Side-chain changes in a nanobody designed against phosphocarrier protein HPr

The starting design is a 119-residue nanobody (VHH) modelled against a largely helical face of HPr.

Target sequence: MITEHIKVKNEEGLHARPASKFVKKANSYRSNIEIIFKDLRADGKSIMGVMSLGIRRGDKITLKIDGPDEEKARQELIDFFQAGLVKS

Starting design: EVQLVESGGGVVQPGGSLRLSCAASGSTGGFVFTYWYRQAAGIERELIATILDDGIRSYVDSVKGRFTISRDNSENTMYLQMNSLRAEDTGLYYCAAILGDDDDGPLYWGQGTLVTVSS

Co-folded model of the target and the binder:
């Protein structure tokens, strides 16, 4: 299991478009992916869960990644956040 | 101009059914990401159903098994079939979508269609 702490830098946070892109990426991996924000937890493969967290620019989140491809998933999801979830 | 237009709302008894439509006009591209939201009085707008570009459908637990999201590529329209309606389903229903060739396009919103479930 891998745990990553990420500060969300993109202007839209994890709303409709960036949440959809994140979930699409997350569903391409076998690993379980969990997003933790404050005391809320969501399945990173669930668009409903991710959007319900209400994550905005500047918020800090925790990703927990656990599975056979966890290292690959970690790297690509981190790159996703560092490249900005939404390009304008 | 690109627009999303909802239709199909109305008044229905508990246990009844409604089919909402969301037609895209003025766009040369199709639906990439699609969403239905609803808003009850005094509550924040809630995402209830989605189809992403891979065709995978997702629903909030409160509507699973009762609502079905779908789309008709030939009509440039998406739908929400609502069965077994309950009083708590009353609200203003909005469609939203990313339209075009890829997921970098703008997010468009409809104006909403009212659904009232009352005995």
């Amino acid at each position: 299991m891998i745990t990553e702490h990420i500060k969300v830098k993109n202007e839209e946070g994890l709303h409709a478009r960036p949440a959809s892109k994140f979930v699409k990426k997350a569903n391409s991996y076998r690993s379980n992916i969990e997003i933790i924000f404050k005391d809320l937890r969501a399945d990173g493969k669930s668009i409903m869960g991710v959007m319900s967290l209400g994550i905005r620019r500047g918020d800090k989140i925790t990703l927990k990644i656990d599975g056979p491809d966890e290292e690959k998933a970690r790297q690509e999801l981190i790159d996703f956040f560092q490249a900005g979830l939404v390009k304008s | 101009e690109v627009q999303l237009v909802e239709s199909g709302g109305g008044v229905v008894q508990p246990g009844g059914s409604l089919r909402l439509s969301c037609a895209a006009s003025g766009s040369t591209g199709g639906f990439v990401f699609t969403y239905w939201y609803r808003q009850a009085a005094g509550i924040e707008r809630e995402l209830i159903a989605t189809i992403l570009d891979d065709g995978i459908r997702s629903y909030v637990d409160s509507v699973k098994g009762r609502f079905t999201i779908s789309r008709d590529n030939s009509e440039n329209t998406m739908y929400l079939q609502m069965n077994s309606l309950r009083a708590e389903d009353t609200g203003l229903y909005y469609c939203a979508a990313i339209l075009g060739d890829d997921d970098d396009g703008p997010l468009y919103w409809g104006q909403g269609t009212l659904v009232t479930v009352s005995s």

All structures, and the binding outcomes drawn from them, are computed rather than measured. Numbering is sequential along each chain and follows no antibody scheme.

In the binder's CDR1, Phe33 rests on target Ser20 and Lys21, while Tyr35 hydrogen-bonds to target Ser20 and the Ala16 backbone. Framework Leu47, with Thr50 and Ser58 of CDR2, covers a hydrophobic patch formed by target Ile47, Met48 and Met51. Binder Asp53 forms a salt bridge with target Lys24. In CDR3, Ile98 lies against target Arg17, Asp103 and Gly105 make backbone hydrogen bonds to that arginine, and Asp103 and Asp104 pair with target Lys21. Each candidate is made from the incumbent, the best design so far, and compared with it.

(1) The changes p.Gly105Gln and p.Pro106Gln replace a glycine hydrogen-bonded to target Arg17 and a proline that grazes it. According to the structural model, they decrease binding to the target. The candidate cannot be placed reliably, so its contacts are unknown. Glycine and proline both shape loops, and losing them may distort CDR3.

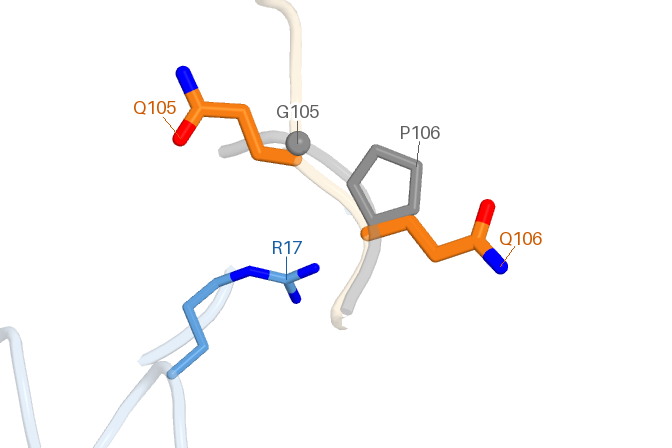
Changes p.Gly105Gln and p.Pro106Gln laid onto the incumbent's pose near target Arg17, with old side chains gray, new ones orange and target residues blue. The close-ups each come from a single predicted structure, whose polar contacts are dashed; the description keeps to bonds found in a majority of the models.

(2) This candidate pairs p.Tyr59Arg, at the edge of target Met48, with p.Gly105Gln, beside target Arg17. For this pair, predicted binding is lower. No dependable pose emerges. The glycine substitution shared with candidate 1 is a plausible cause, although it is not tested alone.

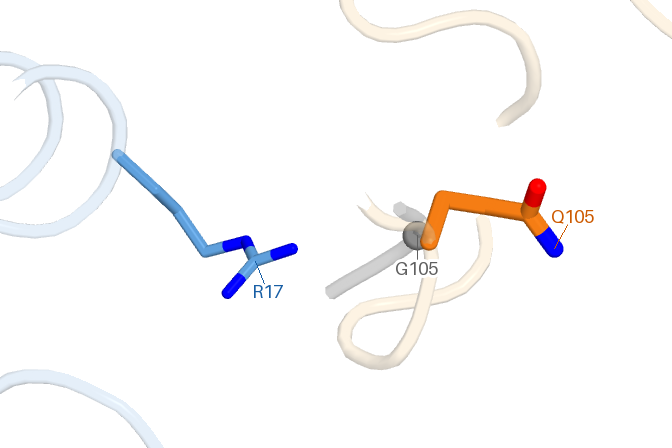
Change p.Gly105Gln laid onto the incumbent's pose beside target Arg17.

(3) The conservative changes p.Ser58Thr and p.Tyr59Phe alter a serine resting on target Met48 and a tyrosine skimming it. Introduced into the incumbent, they produce no appreciable net change in predicted binding and are not kept. Binder Thr58 reaches target Ile47 as well as Met48, while Phe59 stays peripheral. One extra methyl group may bury too little surface to matter.

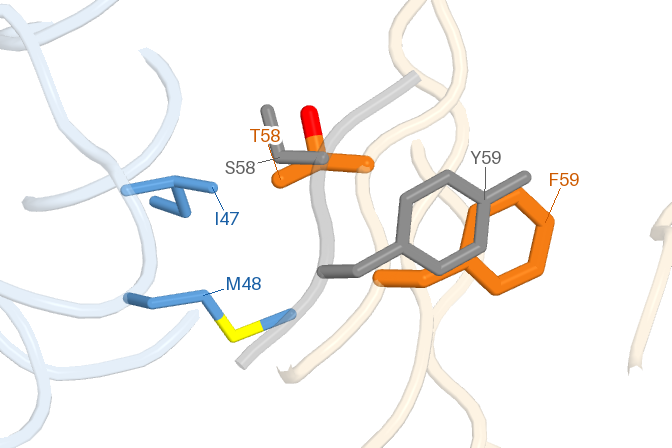
Changes p.Ser58Thr and p.Tyr59Phe with target Ile47 and Met48.

(4) Here p.Tyr59Leu, bordering target Met48, joins p.Ile98Met and p.Gly105Ala, at positions that contact target Arg17. Against the incumbent, the three are predicted to make a poorer binder. Its placement is uncertain. Every candidate lacking binder Gly105 has lost ground, suggesting that this loop needs glycine's backbone freedom, though the accompanying changes may contribute.

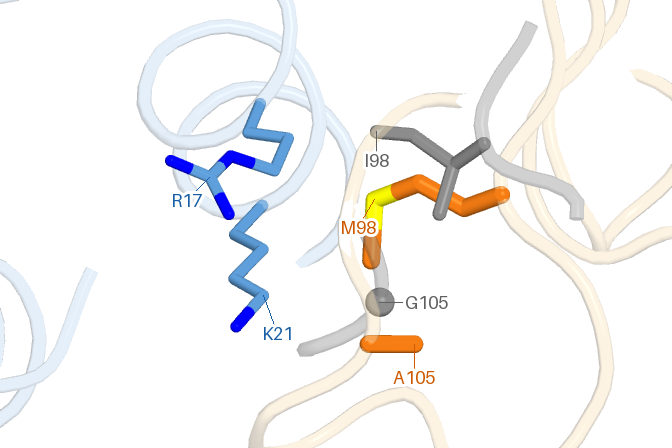
Changes p.Ile98Met and p.Gly105Ala with target Arg17 and Lys21.

(5) The changes p.Asp54Asn and p.Arg57Ile neutralize two CDR2 residues that have no consistent target contact. The prediction for this pair: binding up versus the incumbent. Binder Asn54 only brushes target Lys24, Ile57 makes no lasting contact, and binder Asp103 loses its salt bridge to target Lys21. These contacts do not explain the gain. Both changes are carried forward.

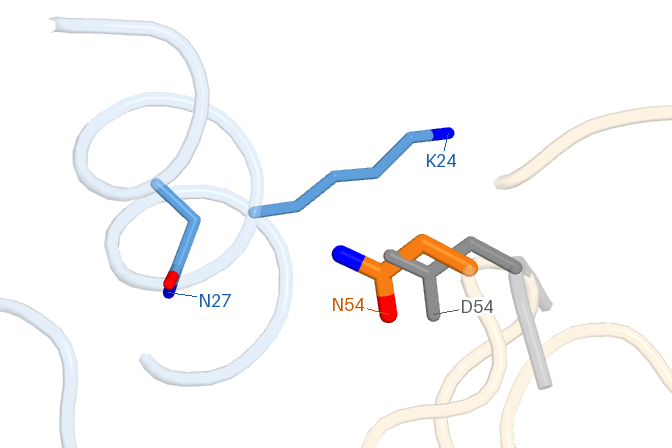
Change p.Asp54Asn with target Lys24 and Asn27.

(6) This candidate combines p.Ile56Gln, p.Ser58Tyr and p.Ile98Asp, replacing residues that lie against target Asn27, Met48 and Arg17, respectively. According to the structural model, they greatly increase binding, and all three enter the incumbent. Binder Gln56 hydrogen-bonds to the backbone of target Lys45 and Ile47 and packs against the latter. Binder Tyr58 covers target Ile47 and Met51, and Asp98 forms a salt bridge with target Arg17. The pose shifts: binder Tyr35, Leu47 and Leu52 gain packing with target Arg17, Ala16 and Val23, respectively. In exchange, Tyr35 loses its hydrogen bond to target Ala16, Leu47 its packing with target Met48, and Thr50 its packing with target Ile47. An amide facing backbone, a ring on a hydrophobic patch and an acid beside arginine are all plausible contributors, but their effects cannot be separated.

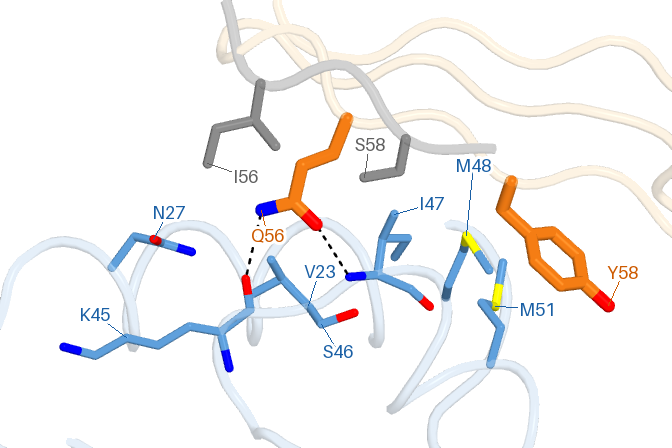
Changes p.Ile56Gln and p.Ser58Tyr with target residues including Asn27, Lys45, Ile47, Met48 and Met51.

(7) The reversions p.Gln56Ile and p.Ile57Arg accompany p.Asp98Val. In the incumbent, Gln56 bonds to the target backbone, Ile57 grazes target Ile47 and Met48, and Asp98 pairs with target Arg17. For this set, predicted binding is much lower. No trustworthy pose results. Isoleucine and valine side chains can supply neither the hydrogen bonds nor the salt bridge, which probably contributes.

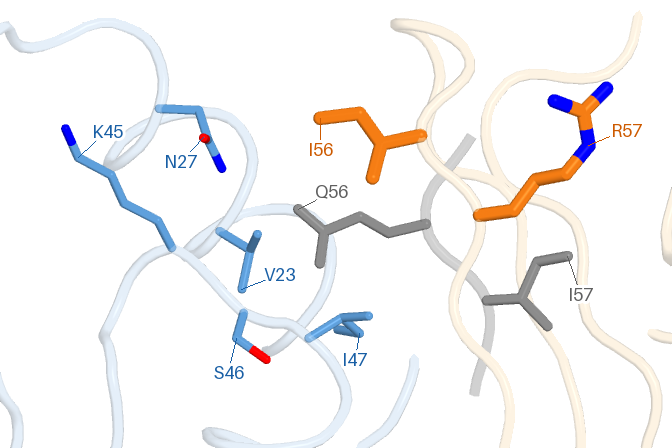
Changes p.Gln56Ile and p.Ile57Arg with target Val23, Asn27, Lys45, Ser46 and Ile47.

(8) The change p.Tyr58Met removes the ring covering target Ile47 and Met51, while p.Leu107Val shortens a residue lying against target Arg17. Introduced into the incumbent, they produce a large loss in predicted binding. Binder Met58 nevertheless touches target Ile47, Met48 and Met51, and Val107 still meets target Arg17, so the contact partners do not explain the loss. A flexible chain and a smaller branched one may simply fit less snugly.

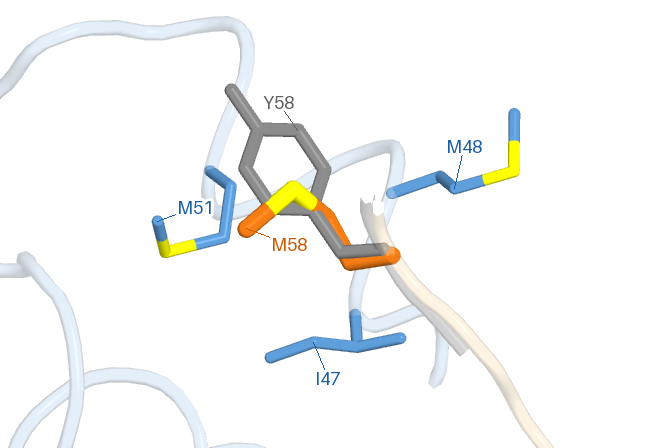
Change p.Tyr58Met with target Ile47, Met48 and Met51.

(9) Here p.Tyr58Ile alters the same hydrophobic contact, while p.Asp98Phe and p.Leu107Lys replace two partners of target Arg17. Against the incumbent, they are predicted to make a far poorer binder. The model finds no convincing arrangement. Removing an acid and adding a positive charge beside arginine is probably unfavorable, and losing the tyrosine ring may add to the cost.

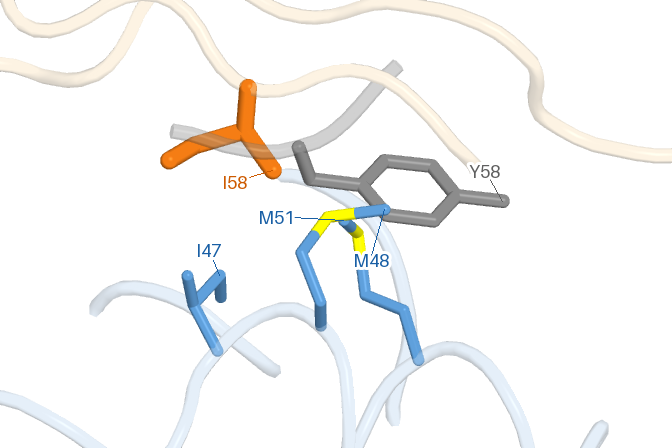
Change p.Tyr58Ile with target Ile47, Met48 and Met51.

(10) The changes p.Thr50Asp and p.Asp104Ile affect light contacts, the first with target Ser20 and Ile47, the second with target Lys87. The prediction for this pair: binding sharply down versus the incumbent. The new contacts cannot be assigned. Binder Asp50 would bring a charge to the hydrophobic patch, where shedding its surrounding water is likely to be costly.

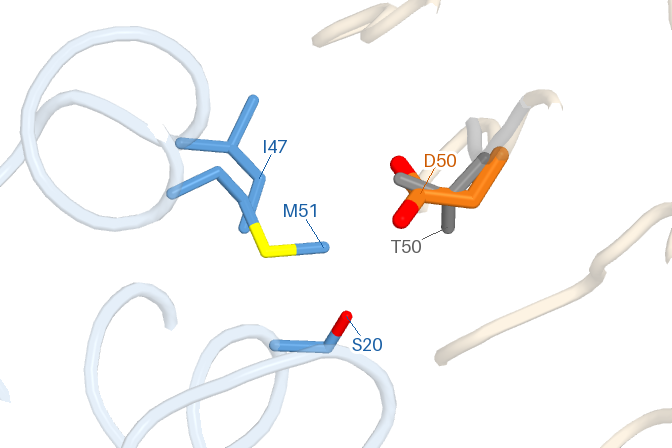
Change p.Thr50Asp laid onto the incumbent's pose near target Ser20, Ile47 and Met51.

(11) This candidate applies p.Gln56Ile and p.Ile57Arg, beside target Lys45 to Met48, together with p.Asp103Glu, at a residue making a backbone hydrogen bond to target Lys21. According to the structural model, they greatly decrease binding. The pose is unresolved. Because binder Asp98 is retained this time, the two reversions shared with candidate 7 are the likelier cause, perhaps through loss of the glutamine's hydrogen bonds.

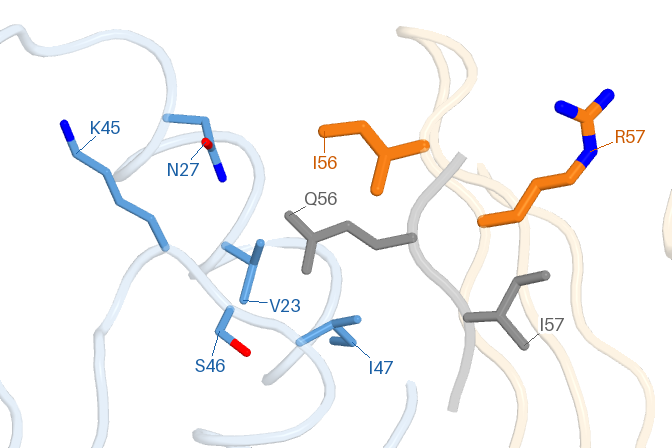
Changes p.Gln56Ile and p.Ile57Arg near target Val23, Asn27 and Lys45 to Ile47.

(12) The change p.Phe33Tyr adds a hydroxyl to the ring resting on target Ser20, Lys21 and Lys24, and p.Asp104Tyr replaces an acid that skims target Lys87. For this pair, predicted binding is much lower. Binder Tyr33 keeps the same partners and Tyr104 settles against target Leu85, so the contacts offer no clear explanation. A poorly accommodated hydroxyl is one possibility; another is removal of binder Asp104, which candidate 10 also lacks.

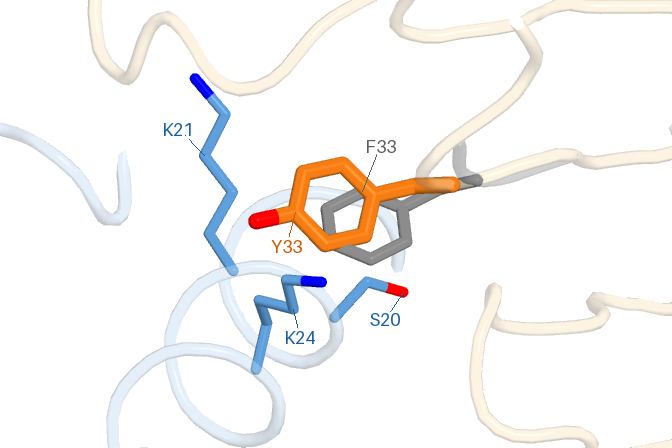
Change p.Phe33Tyr with target Ser20, Lys21 and Lys24.

(13) The changes p.Ile57Leu and p.Pro106Tyr alter marginal contacts, the first with target Ile47 and Met48, the second with target Arg17. Introduced into the incumbent, they produce a loss in predicted binding. Both new residues remain marginal, but binder Asp103 loses its backbone hydrogen bond to target Lys21. Replacing the proline may loosen CDR3, consistent with candidate 1.

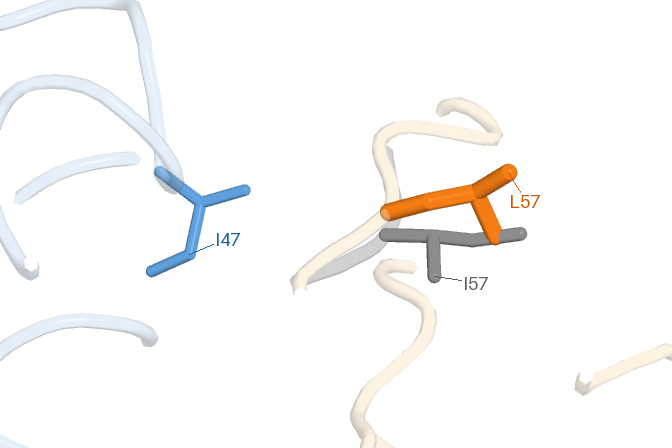
Change p.Ile57Leu with target Ile47.

(14) Here p.Thr50Met lengthens a residue that just reaches target Ser20 and Ile47, and p.Leu107Phe enlarges one lying against target Arg17. Against the incumbent, they are predicted to make a better binder, and both are kept. Binder Met50 nestles among target Ala16, Ile47 and Met51, Phe107 rests on target Arg17, and binder Leu47 gains contact with target His15. Methionine may fill nonpolar space unsuited to aspartate, while the ring could form a cation–π interaction with arginine. Neither change is tested alone.

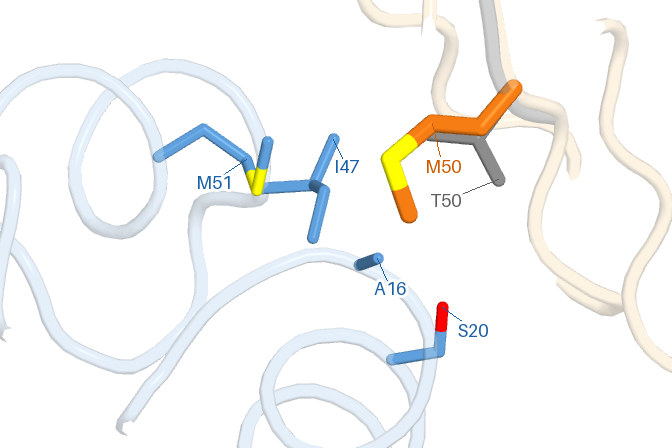
Change p.Thr50Met with target Ala16, Ser20, Ile47 and Met51.

(15) The changes p.Asp98Tyr and p.Pro106Asp replace the acid paired with target Arg17 and the proline at its fringe. The prediction for this pair: binding steeply down versus the incumbent. No reliable complex is obtained. An acid at binder position 106 apparently cannot substitute for one at 98, although losing the proline may also matter.

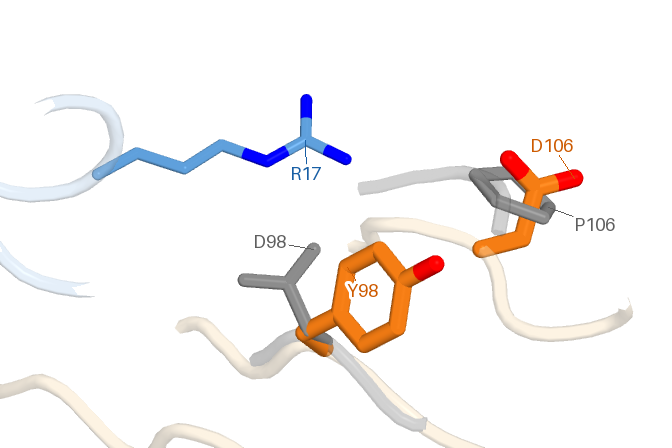
Changes p.Asp98Tyr and p.Pro106Asp laid onto the incumbent's pose beside target Arg17.

(16) The change p.Phe33Asn removes the ring on target Ser20, Lys21 and Lys24, while p.Gln56Thr shortens the residue bonded to target Lys45 and Ile47. According to the structural model, they greatly decrease binding. Binder Asn33 merely brushes target Ser20, and Thr56 grazes target Ile47 without the hydrogen bonds. Binder Tyr37 gains contact with target Ala16, but binder Met50, Leu52 and Asp53 lose packing with target Ala16, Val23 and Lys24, respectively. The smaller side chains probably fall short of the target and unsettle their neighbors.

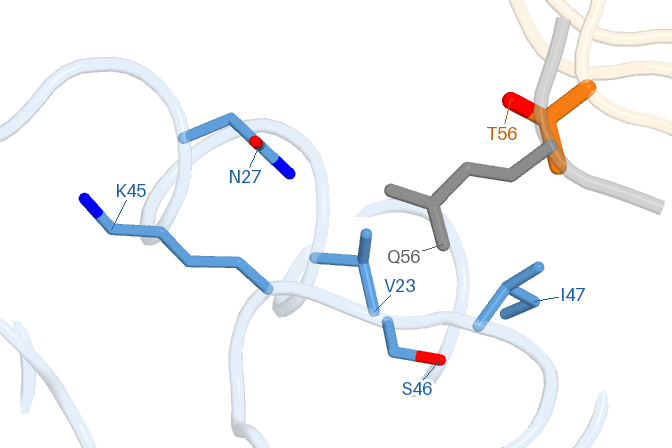
Change p.Gln56Thr with target Val23, Asn27, Lys45, Ser46 and Ile47.

The best design overall is candidate 14, which carries p.Thr50Met, p.Asp54Asn, p.Ile56Gln, p.Arg57Ile, p.Ser58Tyr, p.Ile98Asp and p.Leu107Phe. Its interface is modelled with confidence, and it is predicted to bind far better than the starting design.

Final design: EVQLVESGGGVVQPGGSLRLSCAASGSTGGFVFTYWYRQAAGIERELIAMILDNGQIYYVDSVKGRFTISRDNSENTMYLQMNSLRAEDTGLYYCAADLGDDDDGPFYWGQGTLVTVSS

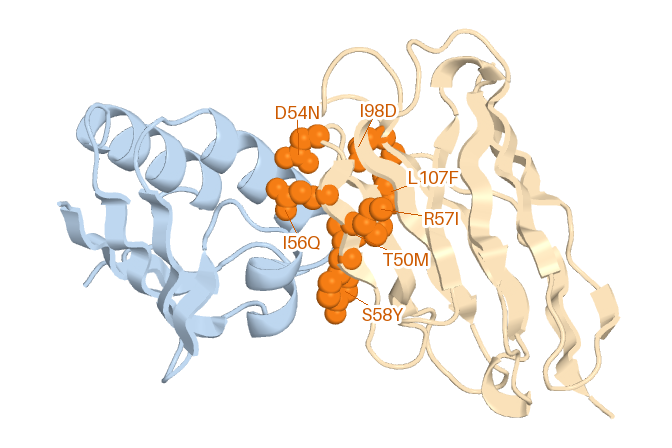
The final complex, with the target pale blue, the binder pale orange and side chains that differ from the start as orange spheres.

The predictions favor a binder that complements three regions of HPr. Over target Ile47, Met48 and Met51, they favor an aromatic ring at binder position 58 and a long nonpolar side chain at 50, with glutamine at 56 reaching the backbone of target Lys45 and Ile47. Around target Arg17, they favor an acid at binder position 98 and an aromatic ring at 107, with Gly105 and Pro106 preserved. Along target His15 to Lys24, they favor keeping binder Phe33, Leu47 and Leu52 for packing, Tyr35 for hydrogen bonding and Asp53 for its salt bridge.

On the binder, the predictions disfavor an acid at 50, isoleucine or threonine at 56, nonaromatic replacements for Tyr58, uncharged replacements for Asp98, lysine at 107, and substitutions at 33 or 104 to 106. Because every candidate combines changes, each preference for a single position remains an inference.